Engineer: The target is a thioesterase domain-containing protein from Rhodobacterales: MNTDDESAAQSFVGYESSVFGEGSGICALNIGPQHLNRVNVLHGGFVAMLLDNGCGLAVRNDSGDPDRAVLTMSLSVNYIAPARSGRVVATGNVTGGGKSTKFASAELRTEDGTLLATASGVFKLLRE

The starting design is a 63-residue minibinder: MTFEETKAIFKAQLQAARGSKAKIDAVVRKNFKALKKSDLSDDDKSGLQTIVLVTRFKLLKEL

The two are predicted to dock like this:
């Protein structure tokens, strides 16, 4: 479990972040009522945020610097199935790029492995 | 092996590695390698990868 409060957004939304291996990012959320839209499914904006964070973690992991600043330049999301409750996990991986611009993709799944959404995006690594 | 049989085996292997991040992660790598060799569908492979990572989350929290 990552207990690091890296951002106000993480603390506010309540997702958990982790990395695996040399290039995977993992972002998990226990769905609560504050995450649901008017029809009681996980809001598409939160879906996108989880996928974005999974990608960004993967890019940072791939760079070898856990404190590297990474900004999203584009993110394209395909919404496949709704989620109403339970735990969801975004897994991101770098798919290409160079030292300053990376391409990454992510999938959001339930803890049972059911696919909910996919994303692909372009990310810029900043020097700090 | 079926999806459910694979899930049961992977979870048992991960539980046996509990208490050590290094052992847990070694099992995760072996699980992912086994999935690449399996004849499961691509969706089933990705779903099992998620199940493995969720189990890893839980085990790392116990350390």
């Amino acid at each position: 479990m990552n207990t690091d409060d890296e951002s106000a957004a993480q603390s506010f939304v309540g997702y958990e972040s982790s990395v695996f291996g040399e290039g995977s990012g993992i972002c998990a959320l226990n769905i609560g009522p504050q995450h649901l839209n008017r029809v009681n499914v996980l809001h598409g904006g939160f879906v996108a945020m989880l996928l974005d964070n999974g990608c960004g973690l993967a890019v940072r992991n791939d760079s070898g610097d856990p404190d590297r600043a990474v900004l999203t330049m584009s993110l394209s999301v395909n919404y496949i199935a709704p989620a109403r409750s339970g735990r969801v996990v975004a897994t991101g991986n770098v798919t290409g790029g160079g030292k300053s611009t990376k391409f990454a993709s992510a999938e959001l799944r339930t803890e049972d492995g059911t696919l909910l959404a996919t994303a692909s995006g372009v990310f810029k690594l900043l020097r700090e | 092996m079926t999806f459910e049989e694979t899930k049961a085996i992977f979870k048992a292997q991960l539980q046996a590695a509990r208490g050590s991040k290094a052992k847990i992660d070694a099992v995760v790598r072996k699980n992912f390698k086994a999935l690449k060799k399996s004849d499961l569908s691509d969706d089933d492979k990705s779903g099992l990868q998620t199940i493995v990572l969720v189990t890893r989350f839980k085990l790392l929290k116990e350390l």

Where does it sit?

Analyst: Every structure and binding change here comes from computational prediction, with no laboratory measurement. The binder lies against the target's strands and an adjoining loop. Its helix 2 residues D25, V28, R29 and F32 gather around target F20. Helix 3 also touches F20 and extends across target I26 and V89 to the charged R109, E111 and D112.

Engineer: Would I51V/L53F hurt how this binder sticks to the target?

Analyst: No, it's predicted to help a lot, actually. Both edits are in helix 3. L53 touches only target F20, while F53 also reaches I26 and T91, so the ring probably covers that surface better. V51 keeps target D112 but loses G113, and binder T50 picks up target V89. This mutant alone can't divide the credit. It becomes the working design.

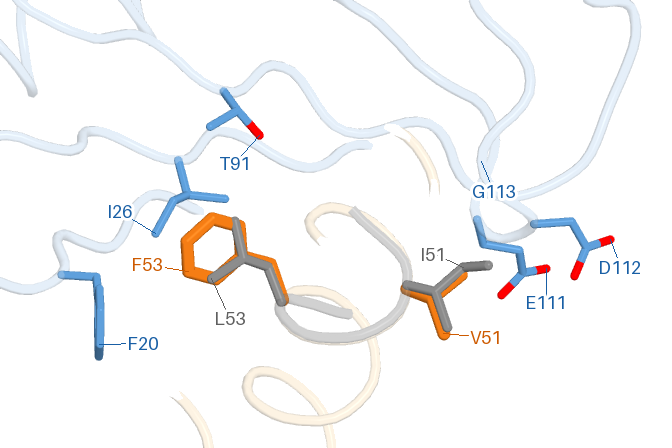
I51V/L53F near target F20, I26, T91, D112 and G113, with old side chains gray, new ones orange and target residues blue. Each close-up shows one of several predicted models, with close polar atoms joined by dashes; the discussion ignores those that don't recur across predictions.

Engineer: Label the R56Y mutant as gain, loss, or neutral for binding.

Analyst: A large predicted loss. R56, in helix 3, hydrogen-bonds to target S18 and the backbone of V19 while resting against F20. Tyrosine keeps only the F20 contact, suggesting that packing can't replace those bonds. R56 stays.

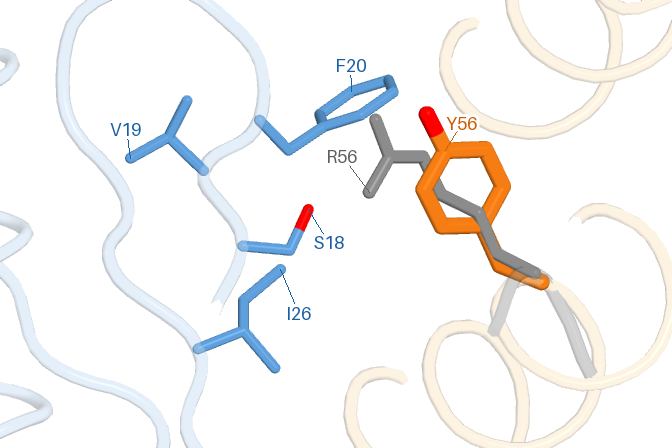
R56Y beside target S18, V19, F20 and I26.

Engineer: What's the likely effect of F53Q/K61Q?

Analyst: Likely a large loss in binding. Q53 retains target I26 but gives up F20 and T91. Farther along helix 3, K61's salt bridge to target E16 becomes a hydrogen bond. Reduced packing or the missing charge pair could be responsible, despite a new bridge from binder K58 to target E111. Neither edit is kept.

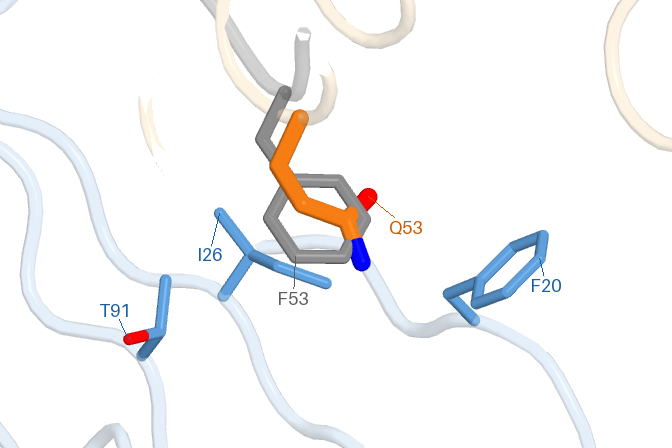
F53Q with target F20, I26 and T91.

Engineer: Does binding survive V54R/R56I intact?

Analyst: No, it's predicted to weaken sharply. In the working design, V54 lies against target V89 and E111, and R56 bonds to target S18 and V19. Isoleucine's side chain can't make those bonds, but the mutant can't be placed reliably, so its contacts are unknown. Both edits are dropped.

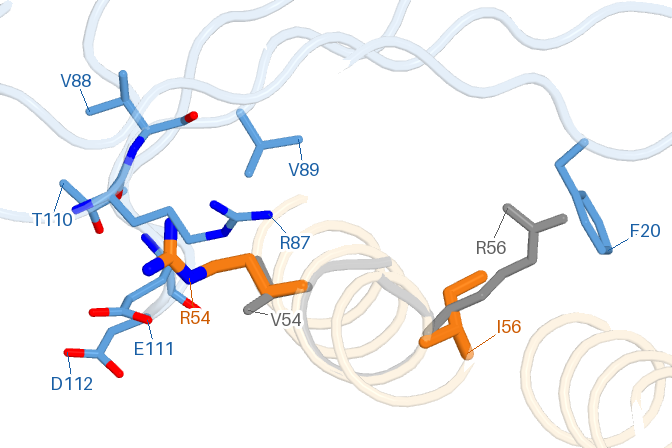
V54R/R56I laid onto the earlier design's pose, near target F20, R87, V89 and E111.

Engineer: Would S46I hurt binding?

Analyst: Yes, it's predicted to hurt badly. S46, early in helix 3, only grazes target E107 and R109. Isoleucine presses against R109, and binder D43 loses its salt bridge to that arginine. The branched, nonpolar side chain may disturb the pairing, so serine stays.

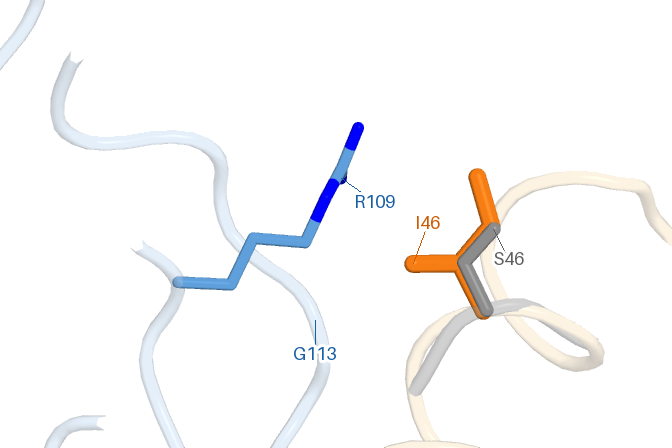
S46I near target R109 and G113, with the old binder laid onto the new pose.

Engineer: Is D25W/R29Y a gain, a loss, or neutral?

Analyst: A large computed loss. Both original helix 2 residues touch target F20. Two bulky rings might crowd that spot or upset the binder's own packing, but there is no trustworthy model of this complex to explain the result. The working design stands.

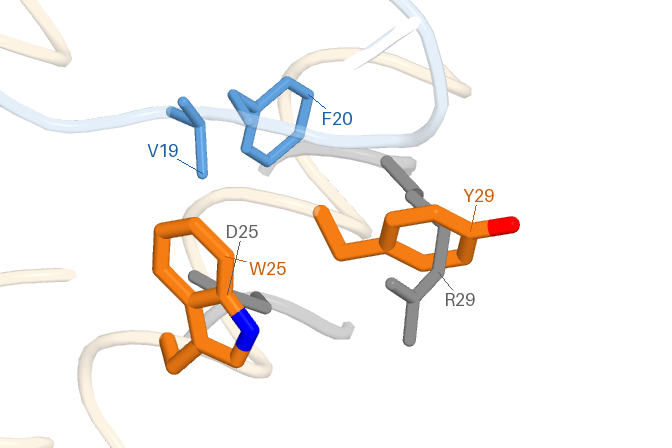
D25W/R29Y with target V19 and F20.

Engineer: What should I expect from V54N?

Analyst: Likely a gain in binding. Valine, midway along helix 3, simply rests on target V89 and E111. Asparagine keeps the V89 contact and hydrogen-bonds to target R87 and E111, while binder K58 gains a salt bridge to E111. An amide both donates and accepts hydrogen bonds, which plausibly suits a spot between opposite charges. V54N joins the working design.

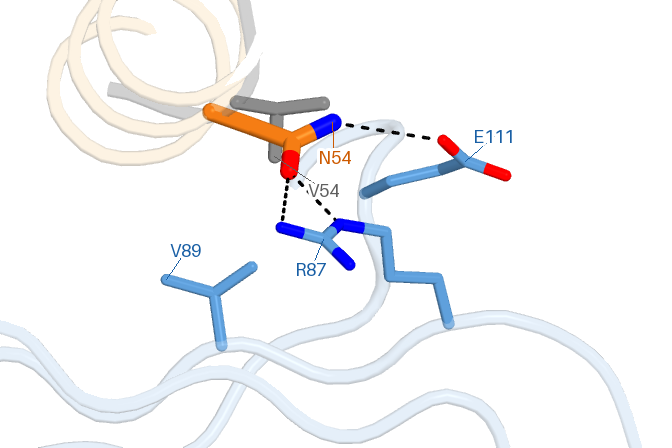
V54N among target R87, V89 and E111.

Engineer: Does binding hold up under V51I?

Analyst: Yes, it's predicted to stay about the same. Restoring isoleucine recovers the contact with target G113 alongside D112, while binder K7, in helix 1, loses its salt bridge to D112. That neutral result suggests L53F supplies most of the gain from I51V/L53F. The working design keeps V51.

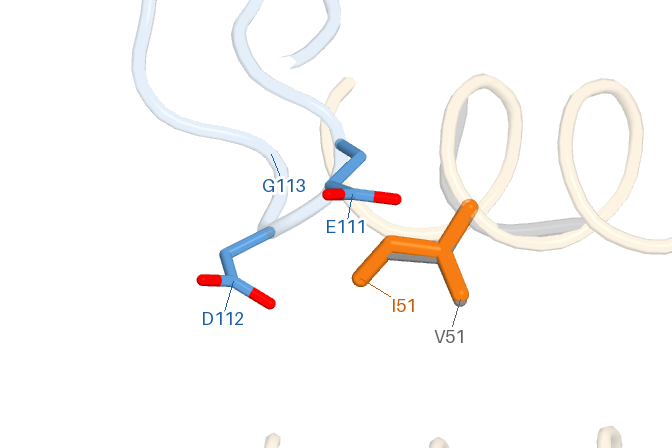
V51I beside target E111, D112 and G113.

Engineer: With N54 in place, would R56Y hurt?

Analyst: Yes, it's predicted to hurt here too, though the drop is less severe. Tyrosine again touches target F20 without the hydrogen bonds to S18 and the V19 backbone. The bonds from binder N54 apparently don't make those dispensable, and arginine remains.

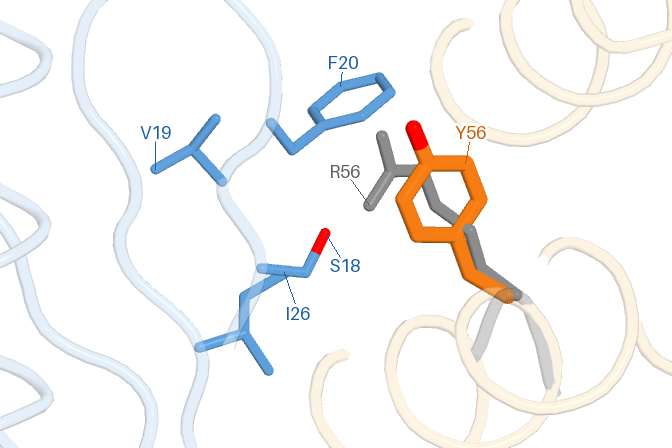
R56Y with target S18, V19, F20 and I26.

Engineer: How would you label R56K: gain, loss, or neutral?

Analyst: A predicted loss, and a large one. Lysine keeps the charge but makes neither hydrogen bond and only brushes target V19 and F20. Binder D25 also loses contact with F20. Arginine's reach and flat, hydrogen-bonding guanidinium group seem to matter beyond charge alone, so the edit is discarded.

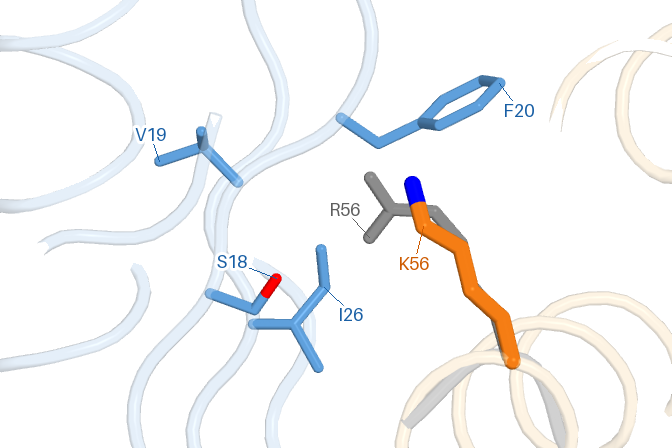
R56K near target S18, V19, F20 and I26.

Engineer: What's the likely effect of S46R?

Analyst: Likely no real change. Where serine hardly reaches the target, arginine forms a salt bridge with target E107 but also sits near the positive R109. Attraction and repulsion may cancel. Since a long side chain is tolerated, size alone is unlikely to explain the S46I result. S46 is retained.

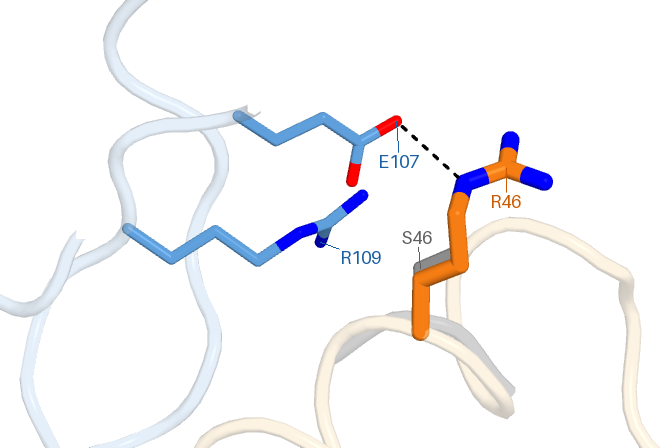
S46R with target E107 and R109.

Engineer: Does binding survive N54Y intact?

Analyst: No, it's expected to weaken. Tyrosine touches target A28, R87, V89 and E111, and keeps a hydrogen bond to R87 but not to E111. Meanwhile binder R56 loses its bond to target S18, and binder F57 loses target S17 and I26. The ring seems to gain packing at its neighbors' expense, so N54 stays.

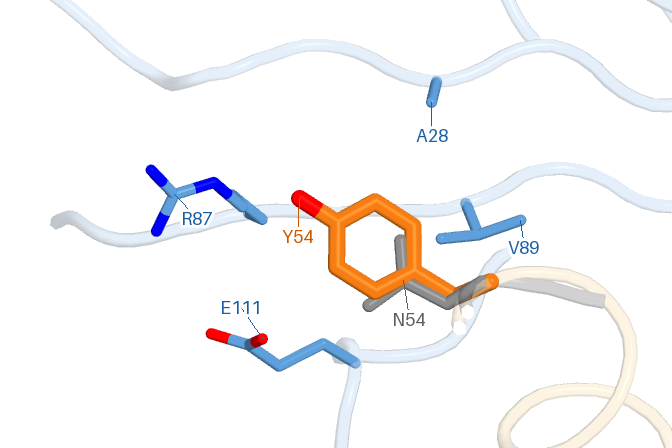
N54Y among target A28, R87, V89 and E111.

Engineer: Would K45Q hurt the binder's grip?

Analyst: No, the prediction shows no real effect. Neither lysine nor glutamine makes a lasting target contact from this part of helix 3, which probably explains why removing the charge matters so little. The edit isn't carried forward.

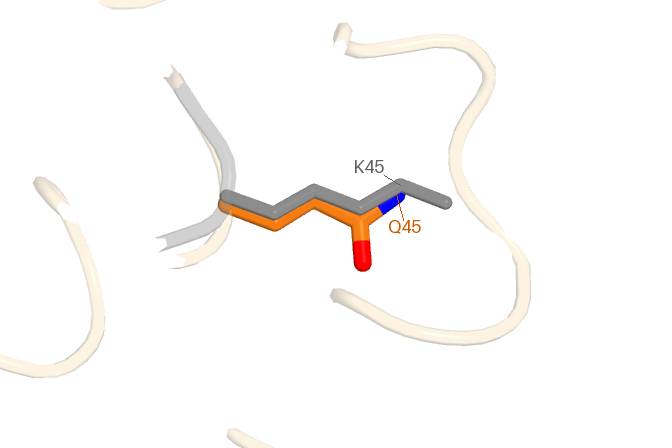
K45Q on the binder, with no target residue close enough to be drawn.

Engineer: Gain, loss, or neutral for G47Y/K58H?

Analyst: A predicted loss. In helix 3, G47 scarcely meets target R109 and G113, whereas Y47 lies on D112 and G113 and hydrogen-bonds to the backbone of E111 and D112. Binder S46 also gains bonds to target E107 and R109. However, H58 trades the salt bridge with target E111 for contact with R87, and binder K7 and V51 both lose target D112. The lost salt bridges may outweigh the additions, though neither edit can be blamed individually. Both are left out.

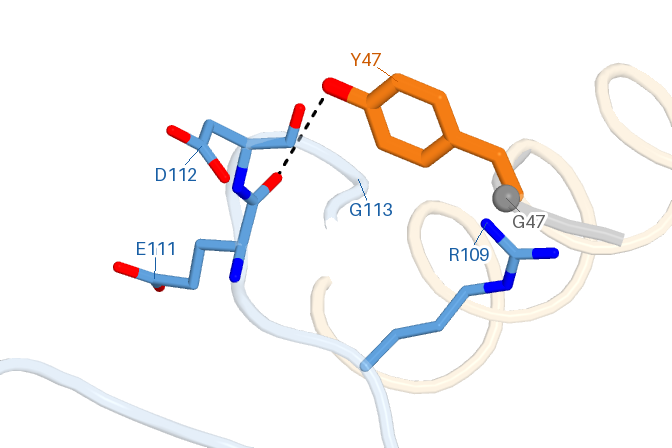
G47Y beside target R109, E111, D112 and G113.

Engineer: What is R18K/T50S likely to do?

Analyst: Predicted binding hardly changes. Binder position 18 is in a loop, with no persistent target contact either way. In helix 3, S50 keeps target R109 but loses V89, so the packing from threonine's extra methyl group appears to count for little. The working design is unchanged.

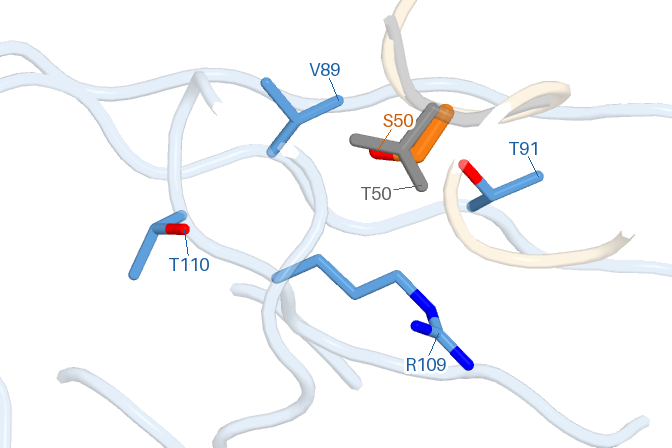
T50S with target V89, T91, R109 and T110.

Engineer: Does binding come through F32Y intact?

Analyst: No, it's predicted to weaken greatly. Both rings touch target F20 from helix 2, so the contacts don't explain the drop. One possibility is that the added hydroxyl lands somewhere tight or nonpolar without a bonding partner. F32 stays.

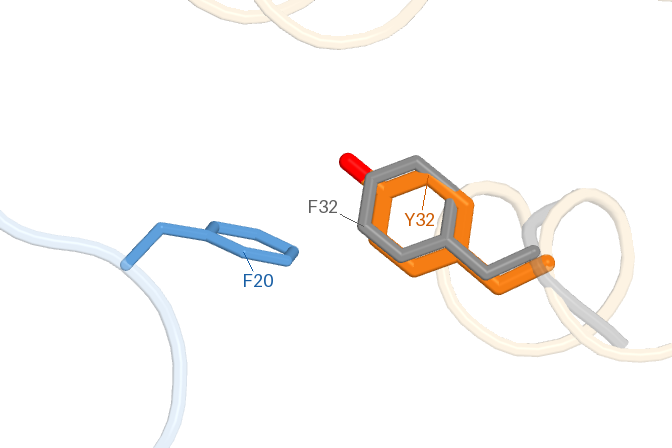
F32Y next to target F20.

Engineer: Would V51I/N54D hurt binding?

Analyst: No, I'd expect no real effect. I51 again adds contact with target G113. D54 keeps target V89 and replaces asparagine's hydrogen bonds with a salt bridge to R87, but puts a negative charge near E111. Binder K58 also comes close to the positive target R87. These attractions and repulsions may balance, and neither edit is adopted.

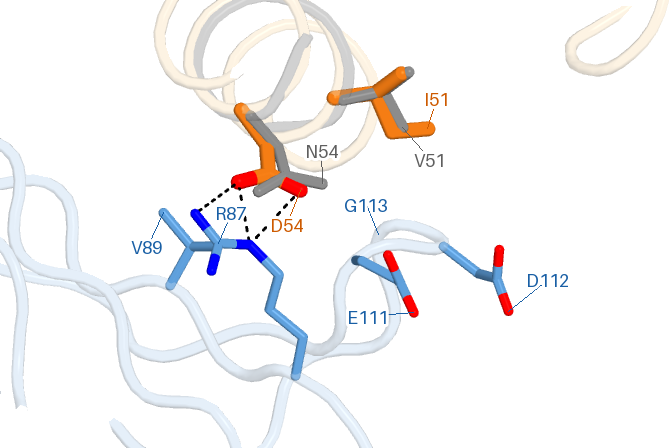
V51I/N54D near target R87, V89, E111, D112 and G113.

Engineer: Which design comes out best overall?

Analyst: The I51V/L53F/V54N mutant, which has a confidently modelled interface and is predicted to bind far better than the starting design: MTFEETKAIFKAQLQAARGSKAKIDAVVRKNFKALKKSDLSDDDKSGLQTVVFNTRFKLLKEL

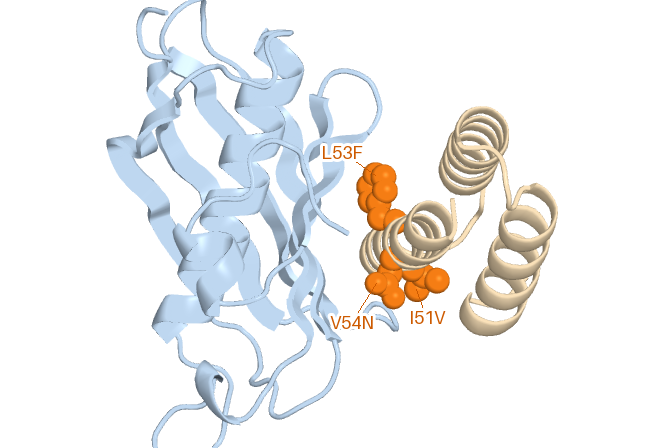
The whole final complex, with the target pale blue, the binder pale orange and the I51V/L53F/V54N side chains as orange spheres.

Engineer: So what does this target want from a binder?

Analyst: The predictions favor aromatic packing on its strands, bordered by well-placed polar groups. On helix 3, F53 spans target F20, I26 and T91, and F57 covers the surface around target S18, I26 and A28, although no mutant probes F57. From helix 2, D25, V28 and F32 close around target F20, with phenylalanine strongly preferred over tyrosine at 32.

Binder position 56 favors arginine, which bonds to target S18 and the V19 backbone as neither lysine nor tyrosine does. Position 54 favors a small polar side chain between target R87 and E111: asparagine, or aspartate, which does about as well alongside I51. Binder K7, D43, K58 and K61 add salt bridges to target D112, R109, E111 and E16, respectively, though no edit isolates their individual worth.

Modest changes at binder positions 18, 45, 50 and 51 look tolerated. The predictions argue against isoleucine at 46, tyrosine at 54, and the pairs D25W/R29Y, F53Q/K61Q, V54R/R56I and G47Y/K58H. Extra contact appears useful when it leaves the neighboring hydrogen bonds and packing in place.